Client: The target is a HipA N-terminal subdomain 1 domain-containing protein from Rhodobacterales: MLFTARHGLSQSQIAFVRYPDLSALPDRPGLFALLGPRSAGQAGPLYFGHADHSMLRQIPQDPGFGHAIRRGLTGFAAAYLPSGVDPRALVDALAANYDAPVNAAAHALAEIEHAQAKIHKKSRARQLIAH

The starting nanobody, numbered sequentially along its chain, is: QVQLVESGGGLVQAGGSLRLSCAASGFTEDIYNVAWYRQAPGKEREWVAAINLYVGLTRYADSVKGRFTISRDNAKNTVYLQMNSLKPEDTAVYYCNVKAIDDSDRVYTYWGQGTQVTVSA

This is the structural model for those sequences.
Amino acid sequence: MLFTARHGLSQSQIAFVRYPDLSALPDRPGLFALLGPRSAGQAGPLYFGHADHSMLRQIPQDPGFGHAIRRGLTGFAAAYLPSGVDPRALVDALAANYDAPVNAAAHALAEIEHAQAKIHKKSRARQLIAH
Amino acid sequence: QVQLVESGGGLVQAGGSLRLSCAASGFTEDIYNVAWYRQAPGKEREWVAAINLYVGLTRYADSVKGRFTISRDNAKNTVYLQMNSLKPEDTAVYYCNVKAIDDSDRVYTYWGQGTQVTVSA
């Protein structure tokens, strides 16, 4: 399956391979997508991320994993990290282009928590937060 | 204490049917995915089917699509694999795989001990 990352006026198509289960993921670095039902009932990307060492070991510890599970995670997709591109910027471009709900929710909640921490000088209880 | 109890395996003629059960008990976490895997002699364990318990979506390997049906009994934390039109190539040990998540978003994977399915020509 192909996902498009947009960078201003530029764009890249990235080939992802689908995997039915976490244990089928390769033990290597990569870009990943967590797949599940979207608001229109179509399957699609809930969350984009990257692993610098091992998708197999790092995805279960990614803050977006639990949130994707609660949205009905049904599958995985993975791609190689492209050379010459910051993987964080690439993940952000993918998430924005597909309006991935877990990435969007994590960003919005982090902004709210940052503003509240400045006002109250307290940490917040963990819930629906991507760290 | 967490327990997974698989049952329903056996010997059946080609074209026959079996129903496997995976009963889960003692979980303090939320079970969110139940999958069936199988392993034939000399082959790697392969994914067969899964059900997501938050949304009820089912998924199947191409080799079993249309013949196997995964379902759950909401009252009993039990998942079934109905296997119809069985072929000799379905002969394998079948394993239940349960994934659960706790209140702190930690994910746990549990495997059953397996149940033998043998399909004779």

Consultant: All structures and binding changes here are computed predictions, unconfirmed by measurement.

Client: True or false: Y32W/Y54F/R59K/V107W costs the binder some binding.

Consultant: True, binding is predicted to fall. In the starting design, our reference, Tyr32, Tyr54 and Val107 lie against the target helix bearing Phe65, Ile69 and Arg70, while Arg59 hydrogen-bonds to the target backbone at Pro20 and Thr74. The mutant has no reliable pose, and no single swap can be blamed.

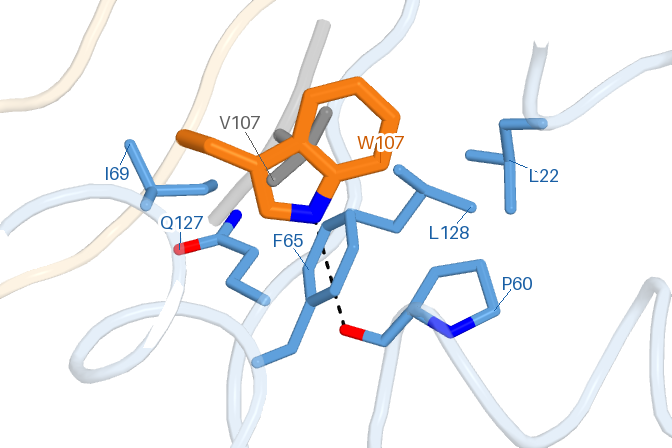
V107W near target Leu22, Pro60, Phe65 and Ile69, with the old side chain gray, the new one orange and target residues blue. Each close-up shows one of several predicted models, with close polar atoms joined by dashes; a bond that most other predictions lack is treated as absent in the text.

Client: I only have budget for improvements. Does V55I/I101A/D102N/D105Y qualify?

Consultant: It doesn't; predicted binding goes down. The reference's Ile101 rests on target Gly66, Ile69 and Arg70, and its Asp105 forms a salt bridge with that arginine. Losing bulk and charge there may hurt, but the mutant's placement is uncertain.

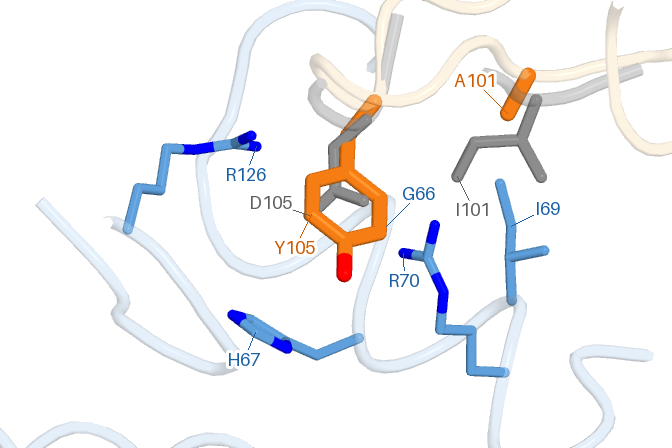
D105Y and I101A, overlaid on the earlier pose, near target Gly66, His67, Ile69 and Arg70.

Client: What is the expected affinity change for Y54Q?

Consultant: A predicted decrease. Binder Tyr54 leans on target Ile69 and Arg70. No dependable pose emerges with glutamine, which probably cannot replace the ring's broad packing surface.

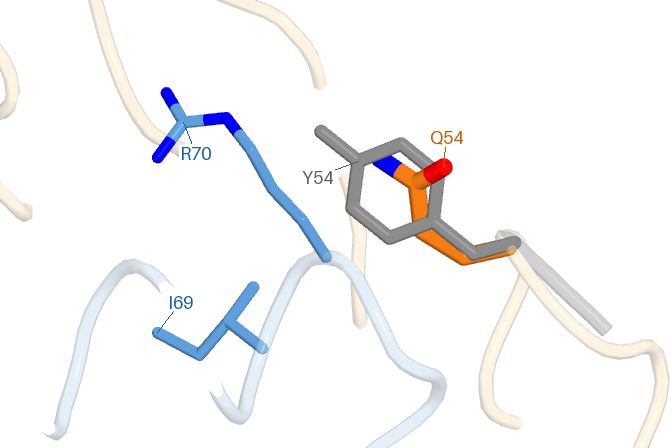
Y54Q, overlaid on the earlier pose, beside target Ile69 and Arg70.

Client: I'm curious whether Y32I/I101Q/D102W/S104E holds the target more firmly than the reference does.

Consultant: No, less firmly, as modelled. The swaps alter two binder residues touching target Ile69, plus Asp102, whose backbone hydrogen-bonds to target Arg70; binder Ser104 has no steady partner. The new contacts are unresolved, leaving the cause open.

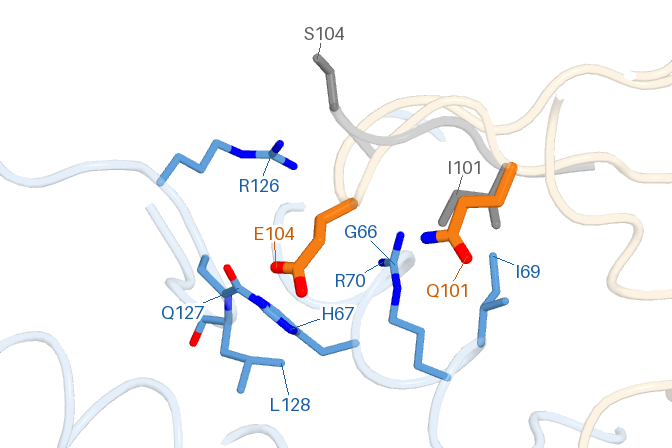
I101Q and S104E, overlaid on the earlier pose, near target Gly66, His67, Ile69 and Arg70.

Client: By your best estimate, does R59F strengthen, weaken or preserve binding?

Consultant: It weakens it, by this prediction. The mutant cannot be placed reliably, but a phenylalanine side chain cannot donate arginine's hydrogen bonds to the backbone of target Pro20 and Thr74, a plausible cause.

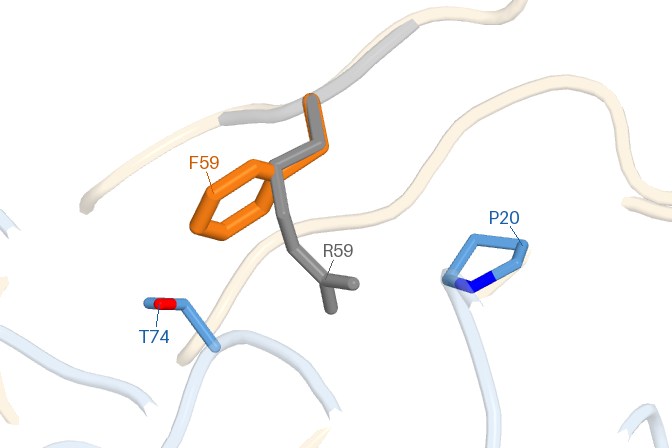
R59F, overlaid on the earlier pose, beside target Pro20 and Thr74.

Client: True or false: L57A/D105G costs some binding.

Consultant: False; it gains predicted binding and becomes the reference. Binder Ala57 keeps leucine's contact with target Pro37 and trades Thr74 for Gly72. Binder Gly105 gives up the salt bridge and only grazes target Pro60. The pose also shifts: binder Asn52 gains a hydrogen bond to the backbone of target Ile69, while binder Ile101 loosens from that residue. Smaller side chains may let the binder settle better, though neither swap is isolated.

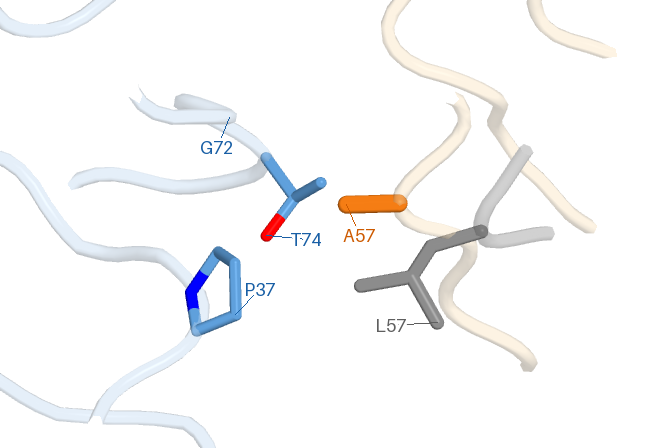
L57A near target Pro37, Gly72 and Thr74.

Client: Does N52H/T109S qualify for my improvements-only budget?

Consultant: It doesn't; computed binding drops sharply. Binder Asn52 hydrogen-bonds to the backbone of target Ile69 and Leu73, whereas binder Thr109 merely brushes target Ser23. A bulkier histidine may spoil those bonds, a tentative reading with two swaps and no trustworthy pose.

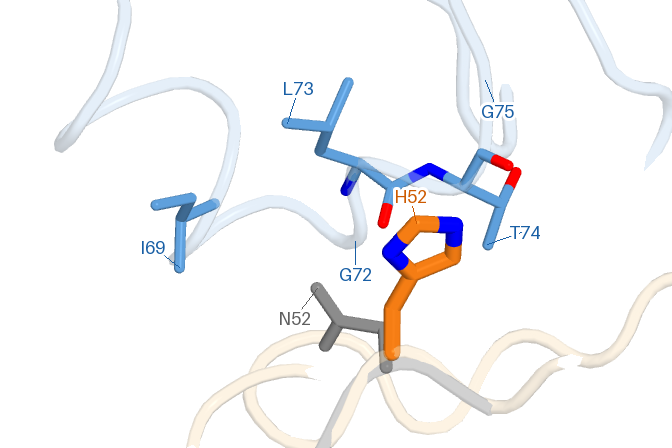
N52H, overlaid on the earlier pose, near target Ile69, Gly72 and Leu73.

Client: What affinity change is expected for Y54A/N97E?

Consultant: A decrease is expected. Alanine removes the ring lying on target Ile69 and Arg70, and glutamate puts a negative charge where binder Asn97 skims target Asp21. Either could hurt; the mutant's geometry is uncertain.

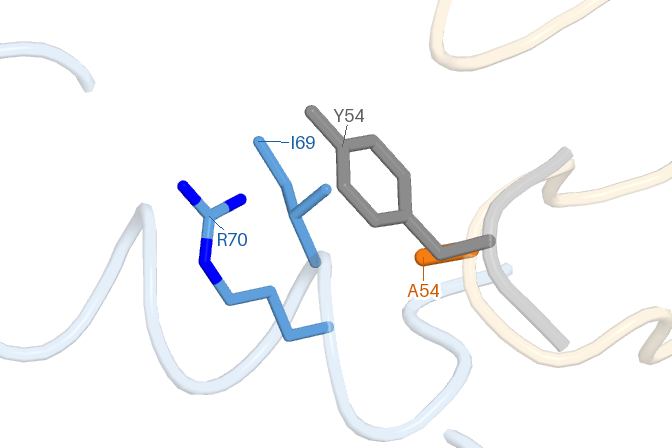
Y54A, overlaid on the earlier pose, beside target Ile69 and Arg70.

Client: Does Y32D leave the target more firmly bound?

Consultant: No, far less firmly in the prediction. Binder Tyr32 covers target Ile69, and no convincing pose appears with aspartate. A short, charged side chain probably suits that hydrophobic surface poorly.

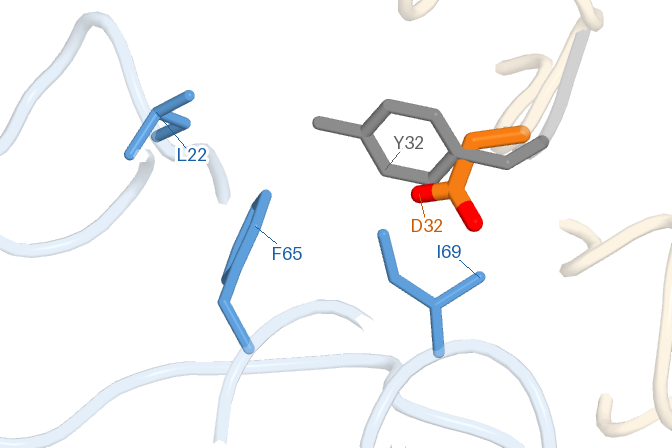
Y32D, overlaid on the earlier pose, near target Leu22, Phe65 and Ile69.

Client: What is your estimate for Y32W: stronger, weaker or unchanged?

Consultant: Stronger, as computed, so this is the new reference. Binder Trp32 keeps target Ile69 and also reaches Phe65 and Leu73, although binder Ala57 leaves target Gly72. The larger ring seems to cover the hydrophobic patch more fully. This swap also appears in the first mutant, so a losing combination can contain a swap that helps in another setting.

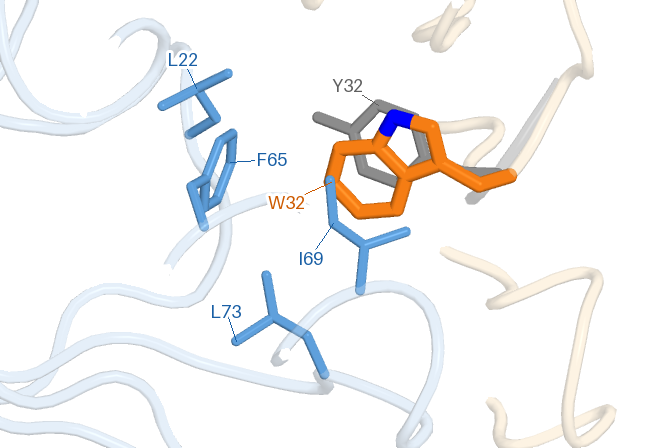
Y32W near target Leu22, Phe65, Ile69 and Leu73.

Client: True or false: Y54E/I101R sacrifices binding.

Consultant: True, and the predicted loss is large. Binder Tyr54 lies on target Ile69 and Arg70, which binder Ile101 now touches only lightly. Both swaps bring charge toward a hydrophobic residue, and the new arginine might repel Arg70, but there is no reliable pose to confirm either idea.

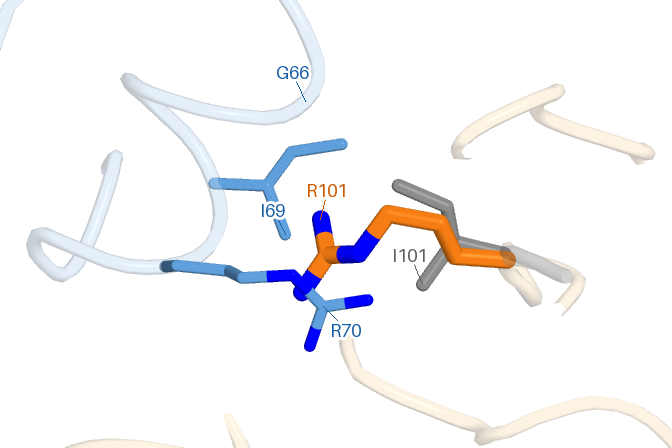
I101R, overlaid on the earlier pose, near target Gly66, Ile69 and Arg70.

Client: Does V107F earn a place in my budget?

Consultant: It doesn't; modelled binding goes down. Binder Val107 touches target Phe65, and phenylalanine adds Pro60 and Ile69. Those contacts don't explain the loss: touching more of the target is no guarantee of improvement.

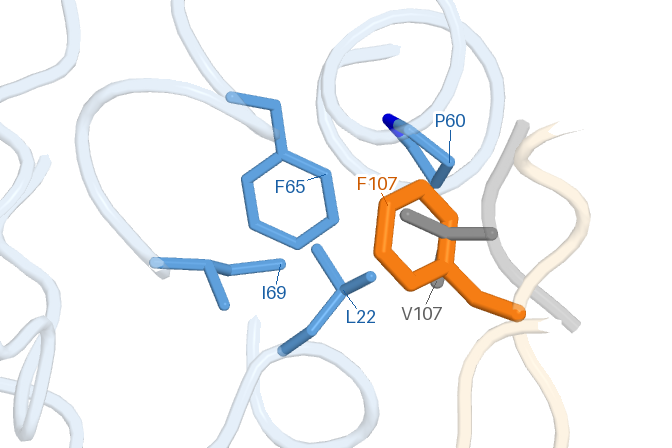
V107F near target Leu22, Pro60, Phe65 and Ile69.

Client: How is affinity expected to change with K99V?

Consultant: A large predicted increase, making this the reference. Binder Lys99 forms a salt bridge with target Asp21 and contacts Leu22; valine keeps only Leu22. Meanwhile binder Asn33 gains a hydrogen bond to Asp21, and binder Tyr37 bonds to the backbone of target Ser23 and meets Ala24. Binder Asn52 loses its bond to target Leu73, and binder Tyr54 its contact with target Arg70. The compact valine may let neighbouring residues fit the target more closely, outweighing these losses.

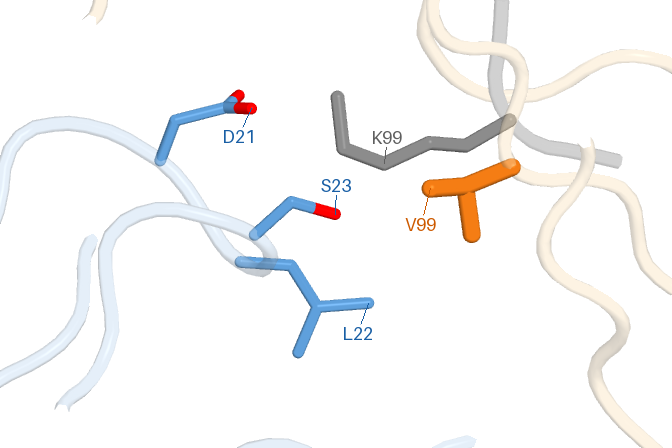
K99V beside target Asp21, Leu22 and Ser23.

Client: I wonder whether D30E grips more firmly than the reference.

Consultant: No, about as firmly by prediction, so the reference stays. Binder Asp30 has no steady partner, and the longer glutamate only grazes target Arg70, apparently too little to matter.

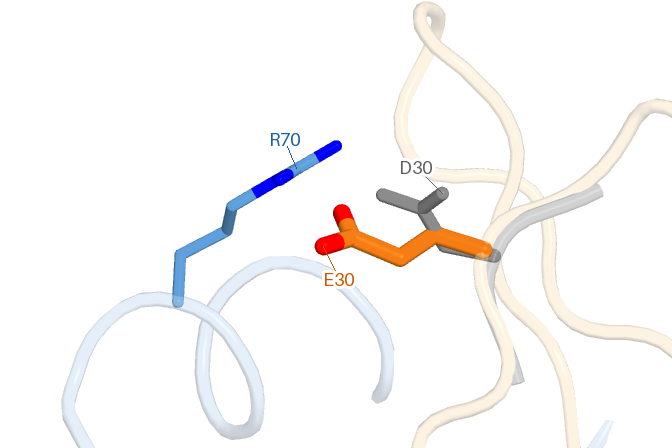
D30E near target Arg70.

Client: Would you estimate that L53I/Y54F/G105D/T109I strengthens, weakens or preserves binding?

Consultant: It strengthens predicted binding, and all four swaps enter the reference. Where glycine makes only glancing contact, the restored binder Asp105 sits against target Gly66 and His67, hydrogen-bonds to His67 and forms a salt bridge with Arg70. Binder Ile109 turns threonine's light touch into packing against target Leu22 and Pro60. Binder Phe54 keeps target Ile69, suggesting the hydroxyl is dispensable, while binder position 53 still has no steady contact. The credit cannot be divided, but aspartate's value at 105 may depend on the surrounding pose.

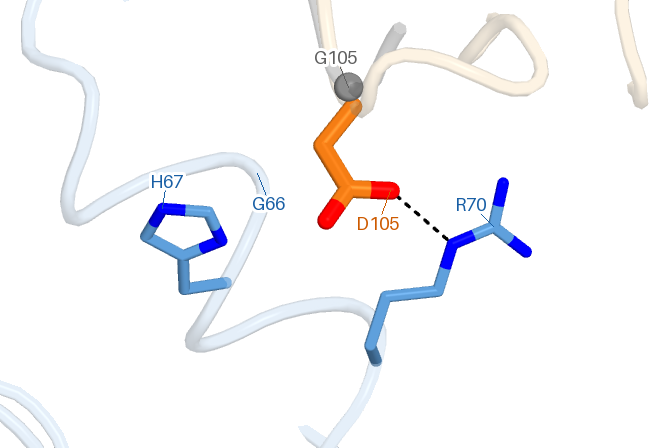
G105D beside target Gly66, His67 and Arg70.

Client: True or false: D30G costs some binding.

Consultant: False; predicted binding is retained, and the reference is unchanged. Binder Asp30 now brushes target Arg70, and glycine gives up that seemingly unimportant contact.

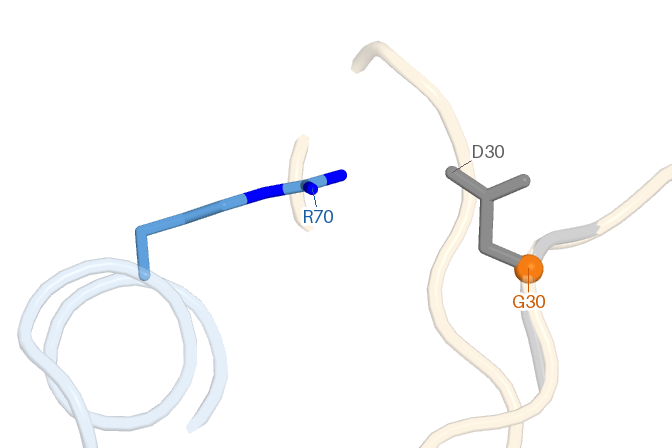
D30G near target Arg70.

Client: Which design comes out best overall?

Consultant: The one carrying Y32W/L53I/Y54F/L57A/K99V/T109I, predicted to bind far better than the start, with a confidently modelled interface: QVQLVESGGGLVQAGGSLRLSCAASGFTEDIWNVAWYRQAPGKEREWVAAINIFVGATRYADSVKGRFTISRDNAKNTVYLQMNSLKPEDTAVYYCNVVAIDDSDRVYIYWGQGTQVTVSA

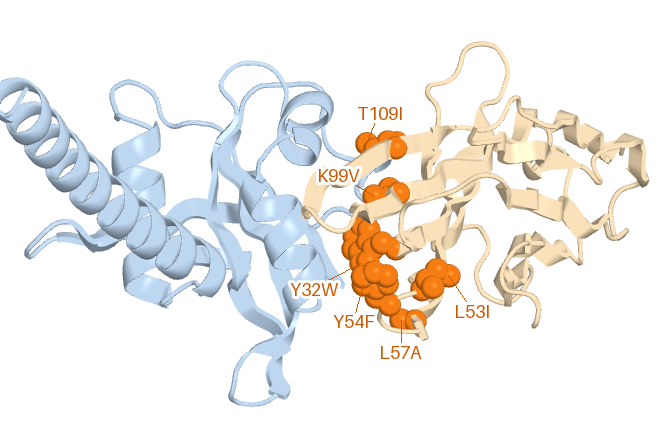
The final complex, with the target pale blue, the binder pale orange and side chains that differ from the start as orange spheres.

Client: So what does this target want from a binder?

Consultant: The predictions favor hydrophobic cover for target Phe65, Ile69, Leu73 and Phe76. On the binder, that means tryptophan at 32, supported by an aromatic ring at 54, isoleucine at 101 and valine rather than phenylalanine at 107. Against target Leu22, they favor a compact valine at binder position 99 and, less certainly, isoleucine at 109.

Polar contacts complete the modelled interface. Binder Asn33, Tyr37 and Arg59 engage target Asp21, with binder Trp47 lying alongside, while the binder's Asp102 backbone and Asp105 side chain hold target Arg70. Binder position 30 matters little for the swaps tried.

The predictions argue against aspartate at 32, losing the ring at 54 and phenylalanine at 59. Histidine at 52 and small or polar residues at 101 are also suspect, though seen only in combinations. Nor do they favor keeping every salt bridge: at 99, valine fares far better than a lysine paired with the target.